# Nanobody substitutions against a DUF1269 domain-containing protein

The target is a DUF1269 domain-containing protein, possibly a single domain of it. The site spans strands, helices and loops, mixing hydrophobic side chains with acidic ones.

Target sequence: MVKVGPVEVIVCVFPQHAISQRVVEALRDAVQYGGVALIDVVLVSRKDPDSVMVTDLDDGLGPEWSELIIDPRPMILLSEADLNLVVQFVRSEETALVAVIEHRWARMLLQEVEHANGFTPLHARIPHDVTVRAFQADETAAS

Starting nanobody: QVQLVESGGGLVQPGRSLRLSCAASGYTSRLFDSAWYRQAPGKQRELVASIVLMIFINYADSVKGRFTISRDNGKNTVYLQMNSLKPEDTAVYYCNVKQGKYWGQGTQVTVSS

Predicted complex (target, then binder):
């Protein structure tokens, strides 16, 4: 039996090559306090339409990144096909942070659902910007 | 730790072809970028060809149309097909991966009559 919670890929694109320290700290806080594990991280930078640079765990990410990666698993690491999809969102002079996250908080819940002969027909993530717009529209309608 | 072994170099006449291979082995489970560089005696090492994510391919102007970089699917081997070789292509050819972190020891290519 594989003991793993749900896994999510999140992609954040920035209009510069450096990832701010505040973004790194936010991810560290999620690992420390949010019941998630960081499984993989890749940076995809585009200099121009024909020039892409990929920096992963083995490329000497700073010590703050190595302290966060606690459970890399080969079968759920990002592939070339995954990154080819990501690069379509990365314009010249931009960088994408691509993170694979396990929701460890859900691990015990889903195990107990399975133990009780239950199943999970829906597990969905609603993007942050969609959620914010929905709540803003709801507040406007209520006022 | 990645170990790179180049092969396929040699002495050839102008106008002939060679195919270089670079086999990567060792610790890492994935390689997203590969490149071939060359260095002639007394000159600086120069980029010949690069391939990133299998689809971002760049060539030095001096080799465009004559050289082709490729990578085999499912194996950590990168190739450089060198056609229409000229005496100025004479150099030690090096492969590298991971943005220059790992280099092979090089393979000699000599183009002369």
């Amino acid at each position: 039996m594989v003991k793993v919670g749900p896994v999510e890929v999140i992609v954040c694109v920035f209009p510069q090559h450096a990832i701010s320290q505040r973004v790194v700290e936010a991810l560290r806080d999620a690992v420390q306090y949010g019941g998630v594990a960081l499984i993989d991280v890749v940076l995809v930078s585009r200099k121009d339409p024909d020039s892409v640079m990929v920096t992963d765990l083995d490329d000497g990410l700073g010590p703050e990144w190595s302290e966060l990666i606690i459970d890399p698993r080969p079968m759920i690491l990002l592939s070339e096909a995954d990154l080819n999809l990501v690069v379509q969102f990365v314009r010249s002079e931009e960088t994408a942070l691509v993170a694979v996250i396990e929701h460890r908080w859900a691990r015990m819940l889903l195990q107990e659902v399975e133990h009780a002969n239950g199943f999970t027909p829906l597990h969905a993530r609603i993007p942050h910007d969609v959620t914010v717009r929905a709540f803003q529209a709801d507040e406007t309608a209520a006022s | 730790q990645v170990q790179l072994v180049e092969s396929g170099g040699g002495l050839v006449q102008p106008g002939r072809s060679l195919r270089l291979s670079c086999a990567a082995s060792g610790y890492t489970s994935r390689l997203f970028d590969s490149a071939w560089y060359r260095q002639a005696p007394g000159k600086q090492r120069e980029l010949v060809a690069s391939i990133v994510l299998m689809i971002f391919i760049n060539y030095a102007d001096s080799v465009k149309g004559r050289f082709t970089i490729s990578r085999d699917n499912g194996k950590n081997t990168v190739y450089l097909q060198m056609n229409s070789l000229k005496p100025e292509d004479t150099a030690v050819y090096y492969c590298n991966v991971k943005q220059g972190k790992y280099w092979g020891q090089g393979t000699q290519v000599t183009v002369s009559s």

Numbering runs sequentially along each chain, without an antibody scheme. All structures and effects on binding are computed predictions, not measurements. Each candidate is made from, and compared with, the baseline, the best design so far.

## F to M at position 32, M to H at 54, F to Q at 56, Q to I at 99

Binder F32 rests against target V54, D56, E80 and L83, and binder F56 against target R46, D50, V52 and V87. Binder M54 grazes target E80, while binder Q99 contacts target M53 through T55.

Together, these substitutions sharply reduce predicted binding. No reliable complex emerges, and no single substitution can be blamed.

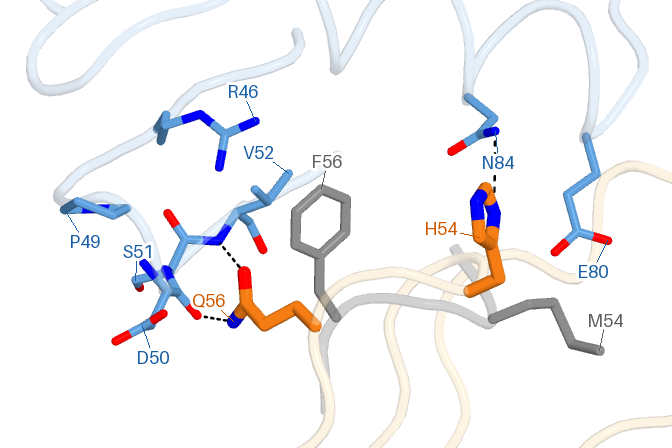
Binder F to Q at 56 and M to H at 54 (old gray, new orange), with target R46, V52 and E80 (blue). The close-ups each come from a single predicted structure, whose polar contacts are dashed; some don't hold up in repeat predictions, and the text doesn't count them.

## I to M at position 55, K to F at 98

Binder I55 brushes target N84. In CDR3, K98 forms salt bridges with target D56 and D59.

Of the two designs, the baseline is by far the better predicted binder. The candidate cannot be placed confidently, plausibly because phenylalanine offers those aspartates no positive charge.

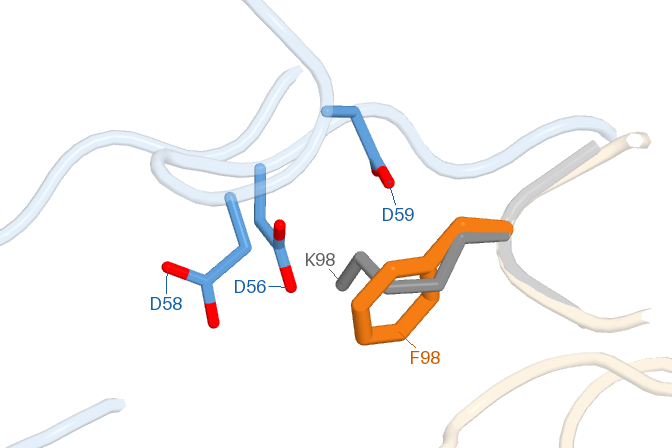
K to F at 98, overlaid on the baseline pose beside target D56, D58 and D59.

## F to L at position 32

In CDR1, F32 lies against target V54, D56, E80 and L83.

Swapped into the baseline, leucine greatly impairs predicted binding. It keeps three of those partners but loses target D56, and a new hydrogen bond from binder N73 to target E80 does not compensate. Leucine probably fills this space less well than a ring.

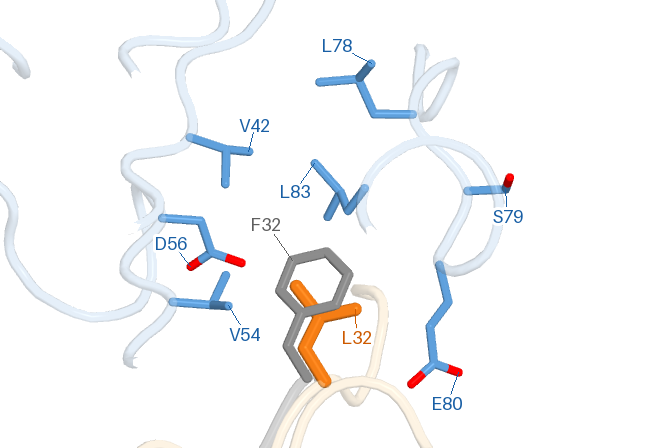
F to L at 32, with target V54, D56, E80 and L83.

## S to G at position 29, F to W at 32, L to S at 53, I to T at 55

Binder F32 and L53 share target V54, E80 and L83. Binder S29 and I55 skim target D58 and N84, respectively.

Predicted affinity sinks far below the baseline. With no dependable pose, the four effects cannot be separated.

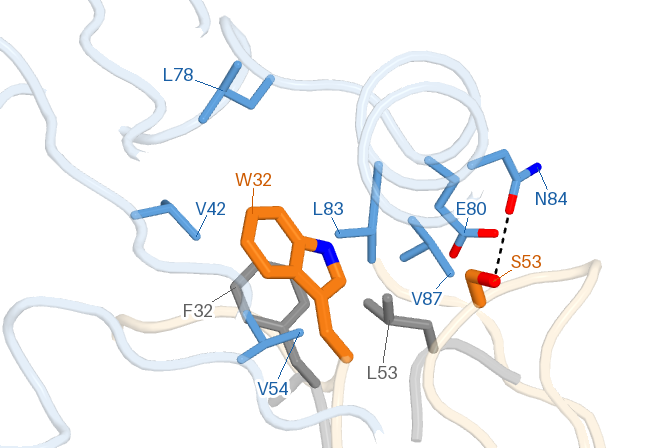
F to W at 32 and L to S at 53, with target V54, E80 and L83.

## F to G at position 32

The ring of binder F32 covers hydrophobic target V54 and L83.

Glycine leaves the nanobody a much weaker predicted binder, without a convincing pose. Losing the side chain presumably empties a central part of the interface.

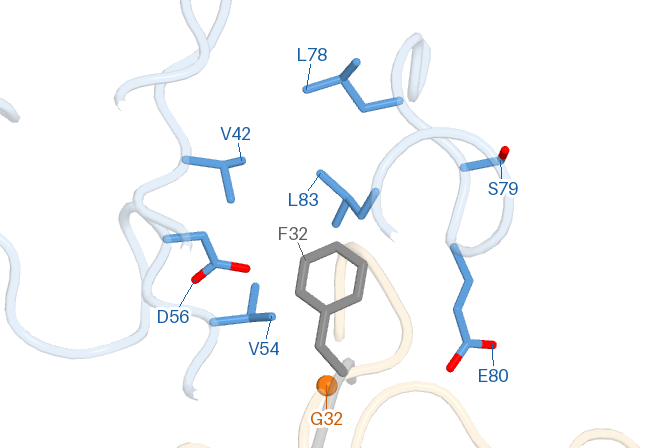
F to G at 32, with target V54 and L83.

## I to T at position 55

In CDR2, I55 only just reaches target N84.

This substitution boosts predicted binding and joins the baseline. Threonine hydrogen-bonds to target N84, whose amide likely suits a hydroxyl better than a hydrocarbon.

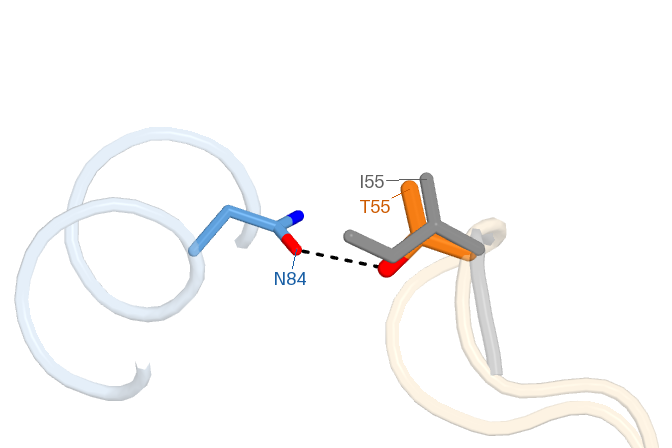
I to T at 55, with target N84.

## F to W at position 32, F to Y at 56

Binder F32 meets target V54, D56, E80 and L83, while binder F56 covers target V52 and V87.

Of the two designs, the candidate is the better predicted binder, and both substitutions carry forward. Both new rings keep the hydrophobic contacts. Binder W32 adds a hydrogen bond to target D56, and binder R30 gains salt bridges to target D56 and D58. Tryptophan's ring NH may explain the gain, though neither substitution is isolated.

Binder W32 and T55 also appeared in an earlier losing candidate, so suspicion there shifts toward its G29 or S53.

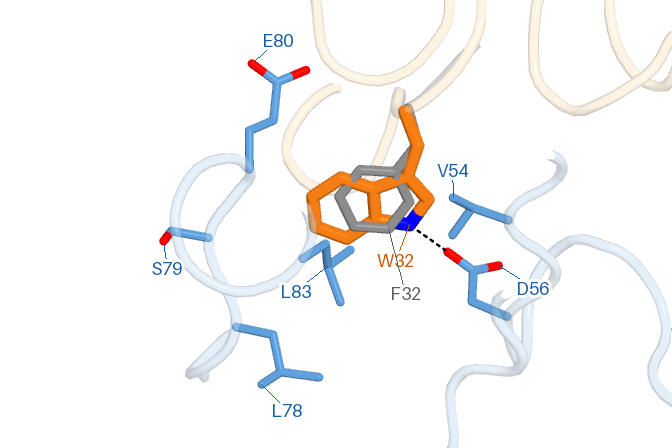
F to W at 32, with target V54, D56, E80 and L83.

## S to G at position 29, W to F at 32, L to Y at 53, K to A at 98

Binder S29 grazes target I76, binder W32 and K98 both bond to target D56, and binder L53 nestles against target V54, E80, L83 and N84.

In the baseline, these substitutions severely impair modelled binding. No reliable pose remains, perhaps reflecting lost aspartate partners or crowding by tyrosine.

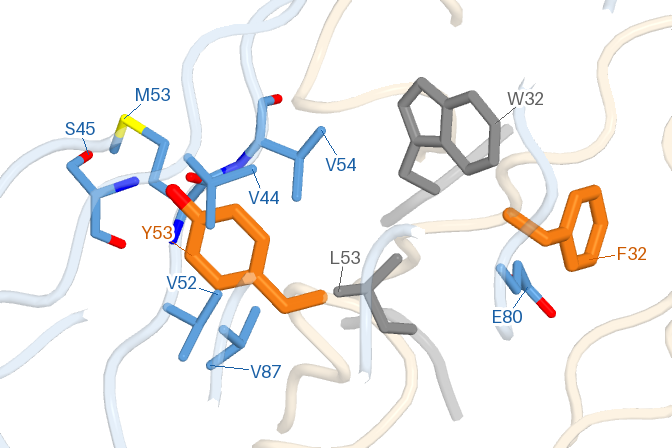
L to Y at 53 and W to F at 32, overlaid on the baseline pose near target V54 and E80.

## T to S at position 55, Y to P at 56

Binder T55 hydrogen-bonds to target N84, and binder Y56 covers target V52 and V87.

Expected affinity falls far below the baseline, and the placement becomes uncertain. Proline may cost both aromatic packing and loop shape, though serine could contribute.

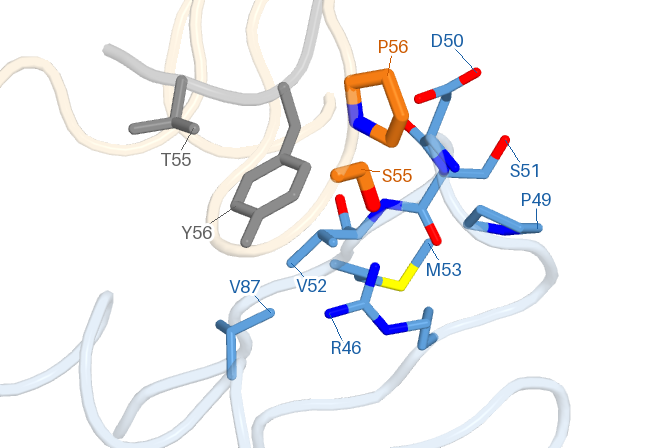
Y to P at 56 and T to S at 55, overlaid on the baseline pose near target V52 and V87.

## L to F at position 53, Y to L at 56

Binder L53 touches target V54, E80, L83 and N84, and its backbone hydrogen-bonds to that asparagine. Binder Y56 meets target V52 and V87.

The pair leaves a far weaker predicted binder. Binder L56 keeps both partners, but binder F53 loses target E80 and the backbone bond, suggesting that a ring fits poorly there.

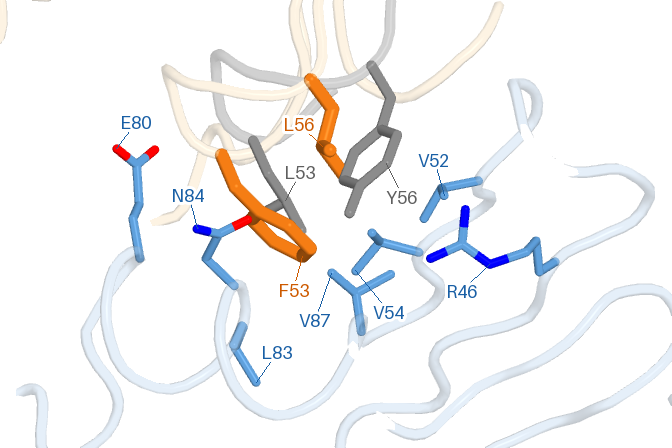
L to F at 53 and Y to L at 56, with target V52, L83 and N84.

## Y to Q at position 27, I to L at 57

Binder Y27 brushes target D58, and binder I57 has no consistent partner.

These substitutions leave predicted binding about as it was and are not kept. Neither new residue steadily contacts the target, which fits a peripheral role.

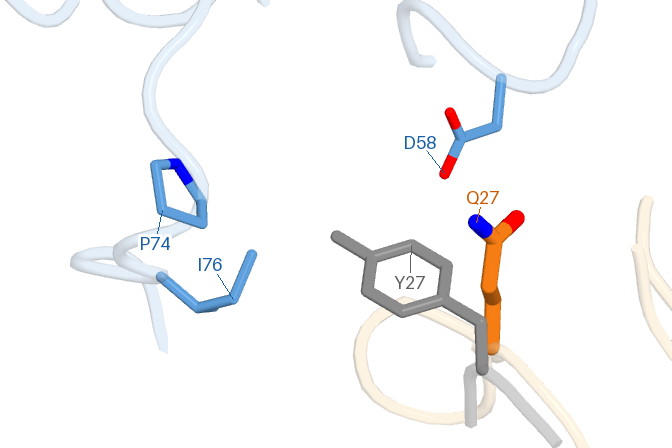
Y to Q at 27, with target D58, P74 and I76.

## S to F at position 29, W to L at 32

Binder S29 skims target I76. Binder W32 contacts target V54, D56, E80 and L83.

Of the two designs, the baseline is predicted to bind better. Binder F29 finds no lasting contact, and binder L32 retains only target V54 and L83, again suggesting that leucine is too small.

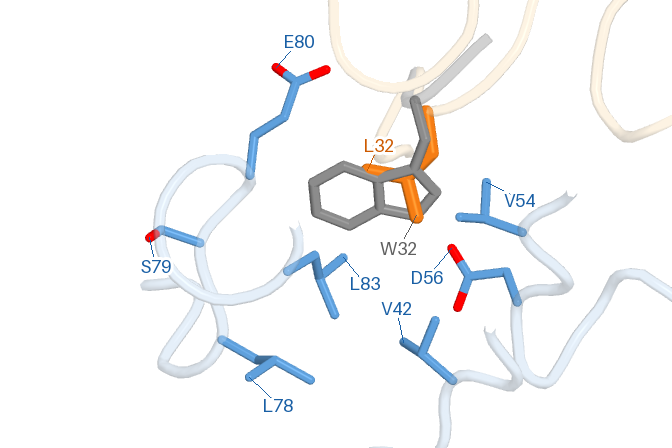
W to L at 32, with target V54, D56, E80 and L83.

## S to G at position 29, R to G at 30, L to M at 53, N to Q at 58

Binder R30 forms salt bridges with target D40, D56 and D58, and binder S29 grazes target I76. Binder L53 and N58 hydrogen-bond to target N84 and D50, respectively.

Swapped in, this set greatly impairs predicted binding. Binder G29 gains a backbone bond to target D58 and binder Q58 preserves its bond, but binder M53 loses target E80 and N84. The arginine's salt bridges vanish, a likely contributor.

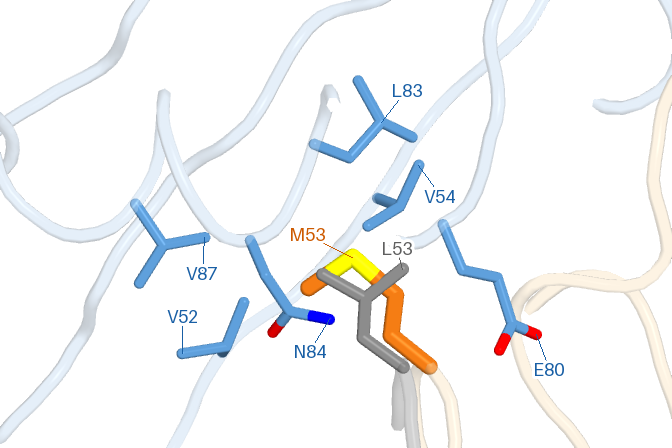
L to M at 53, with target V54, L83 and V87.

## Y to L at position 56, I to K at 57, K to Y at 98, K to R at 101

Binder Y56 covers target V52 and V87, while binder I57 lacks a steady contact. Binder K98 pairs with target D56 and D59, and binder K101 bonds to target D58's backbone.

Computed affinity drops far below the baseline, with no trustworthy pose. Losing the charge at binder position 98 is one possible cause.

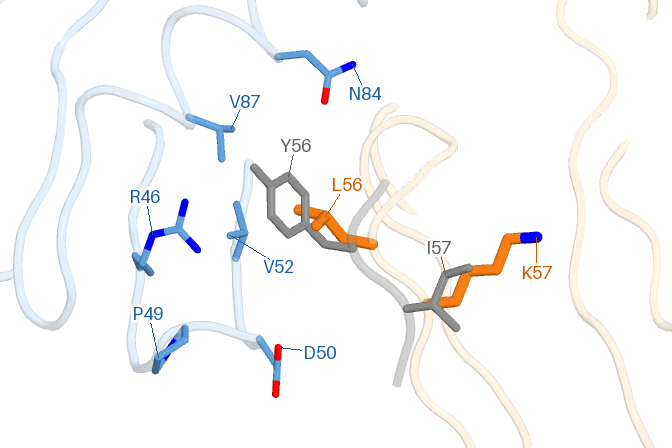
Y to L at 56 and I to K at 57, with target D50, V52 and V87.

## Q to N at position 99

In CDR3, Q99 leans on target M53 and hydrogen-bonds to target T55 and the V54 backbone.

Asparagine leaves a roughly equal predicted binder, so the baseline stays. The shorter amide loses only the bond to target T55, which appears dispensable.

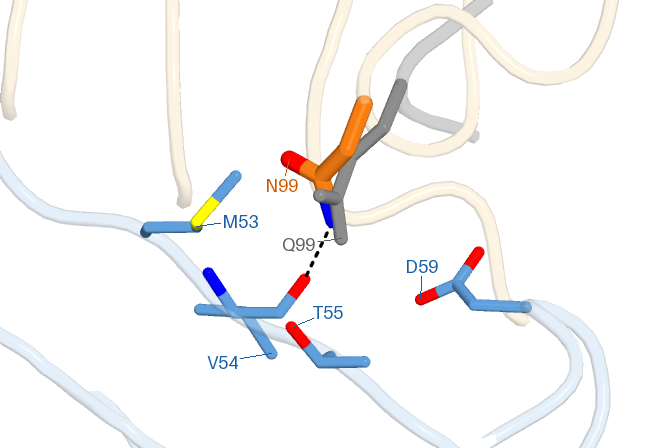
Q to N at 99, with target M53, V54 and T55.

## L to H at position 53, K to L at 98

Binder L53 sits against hydrophobic target V54 and L83, and binder K98 against acidic target D56 and D59.

These substitutions sharply reduce predicted binding and yield no confident placement. Either could be a mismatch, since histidine is polar and leucine is uncharged.

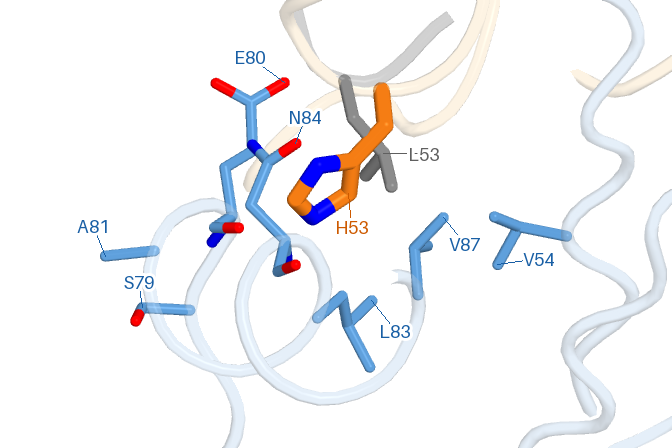
L to H at 53, overlaid on the baseline pose near target V54, L83 and N84.

## S to P at position 29, R to A at 30, L to F at 53, I to S at 57

Binder R30 pairs with target aspartates, and binder L53 covers target V54 and L83. Binder S29 and I57 make little or no contact.

Of the two designs, the baseline is much the stronger in prediction. The candidate has no reliable pose, possibly reflecting the lost charge or the added ring.

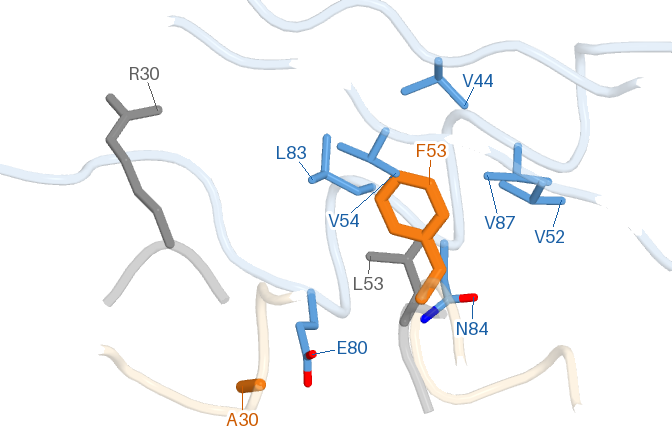
L to F at 53 and R to A at 30, overlaid on the baseline pose near target V54 and L83.

## L to I at position 31, M to G at 54, N to T at 58, Q to N at 99

Binder L31 and M54 graze target E80, binder N58 bonds to target D50's backbone, and binder Q99 contacts target M53 through T55.

Swapped into the baseline, this set boosts predicted binding, and all four are kept. Binder I31 and G54 still graze target E80, while binder T58 and N99 lose the bonds to target D50 and T55, respectively. These contacts do not explain the gain.

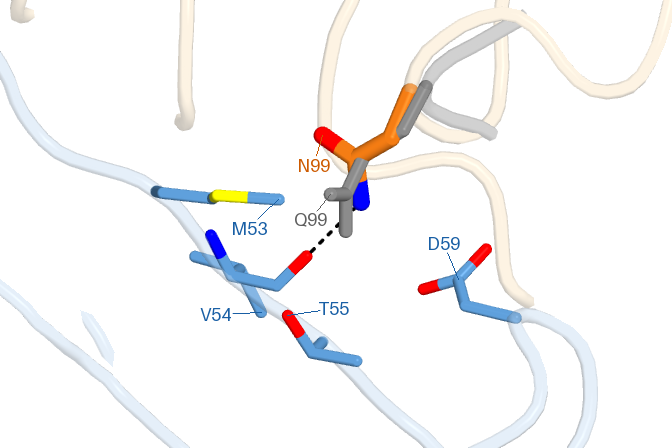
Q to N at 99, with target M53, V54 and T55.

## The resulting design

This last candidate is the best overall, with a confidently modelled interface and far better predicted binding than the start. It carries I31, W32, G54, T55, Y56, T58 and N99.

Final sequence: QVQLVESGGGLVQPGRSLRLSCAASGYTSRIWDSAWYRQAPGKQRELVASIVLGTYITYADSVKGRFTISRDNGKNTVYLQMNSLKPEDTAVYYCNVKNGKYWGQGTQVTVSS

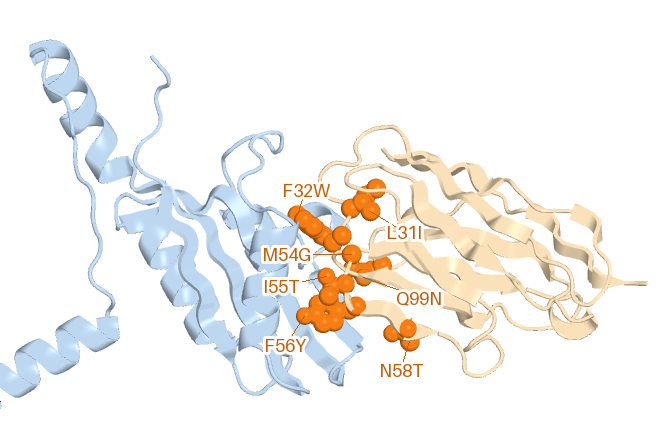
The final complex, with the target pale blue, the binder pale orange and substituted side chains as orange spheres.

## What this target wants

The predictions favor a hydrophobic center flanked by positive charge. Over target V54 and L83, they favor leucine at binder position 53 and a large aromatic at 32, where tryptophan also hydrogen-bonds to target D56. An aromatic at 56 covers target V52 and V87. Threonine at 55, facing target N84, is the one gain traced to a single substitution.

Binder R30 and K98 serve the acidic patch of target D40, D56 and D59, while framework R71, never varied, pairs with target E80. Either glutamine or asparagine suits binder position 99.

The clearest thing to avoid is a smaller, nonaromatic residue at 32. The predictions also disfavor removing the charge at 30 or 98, replacing leucine at 53, or losing the ring at 56, although those changes appear only alongside others.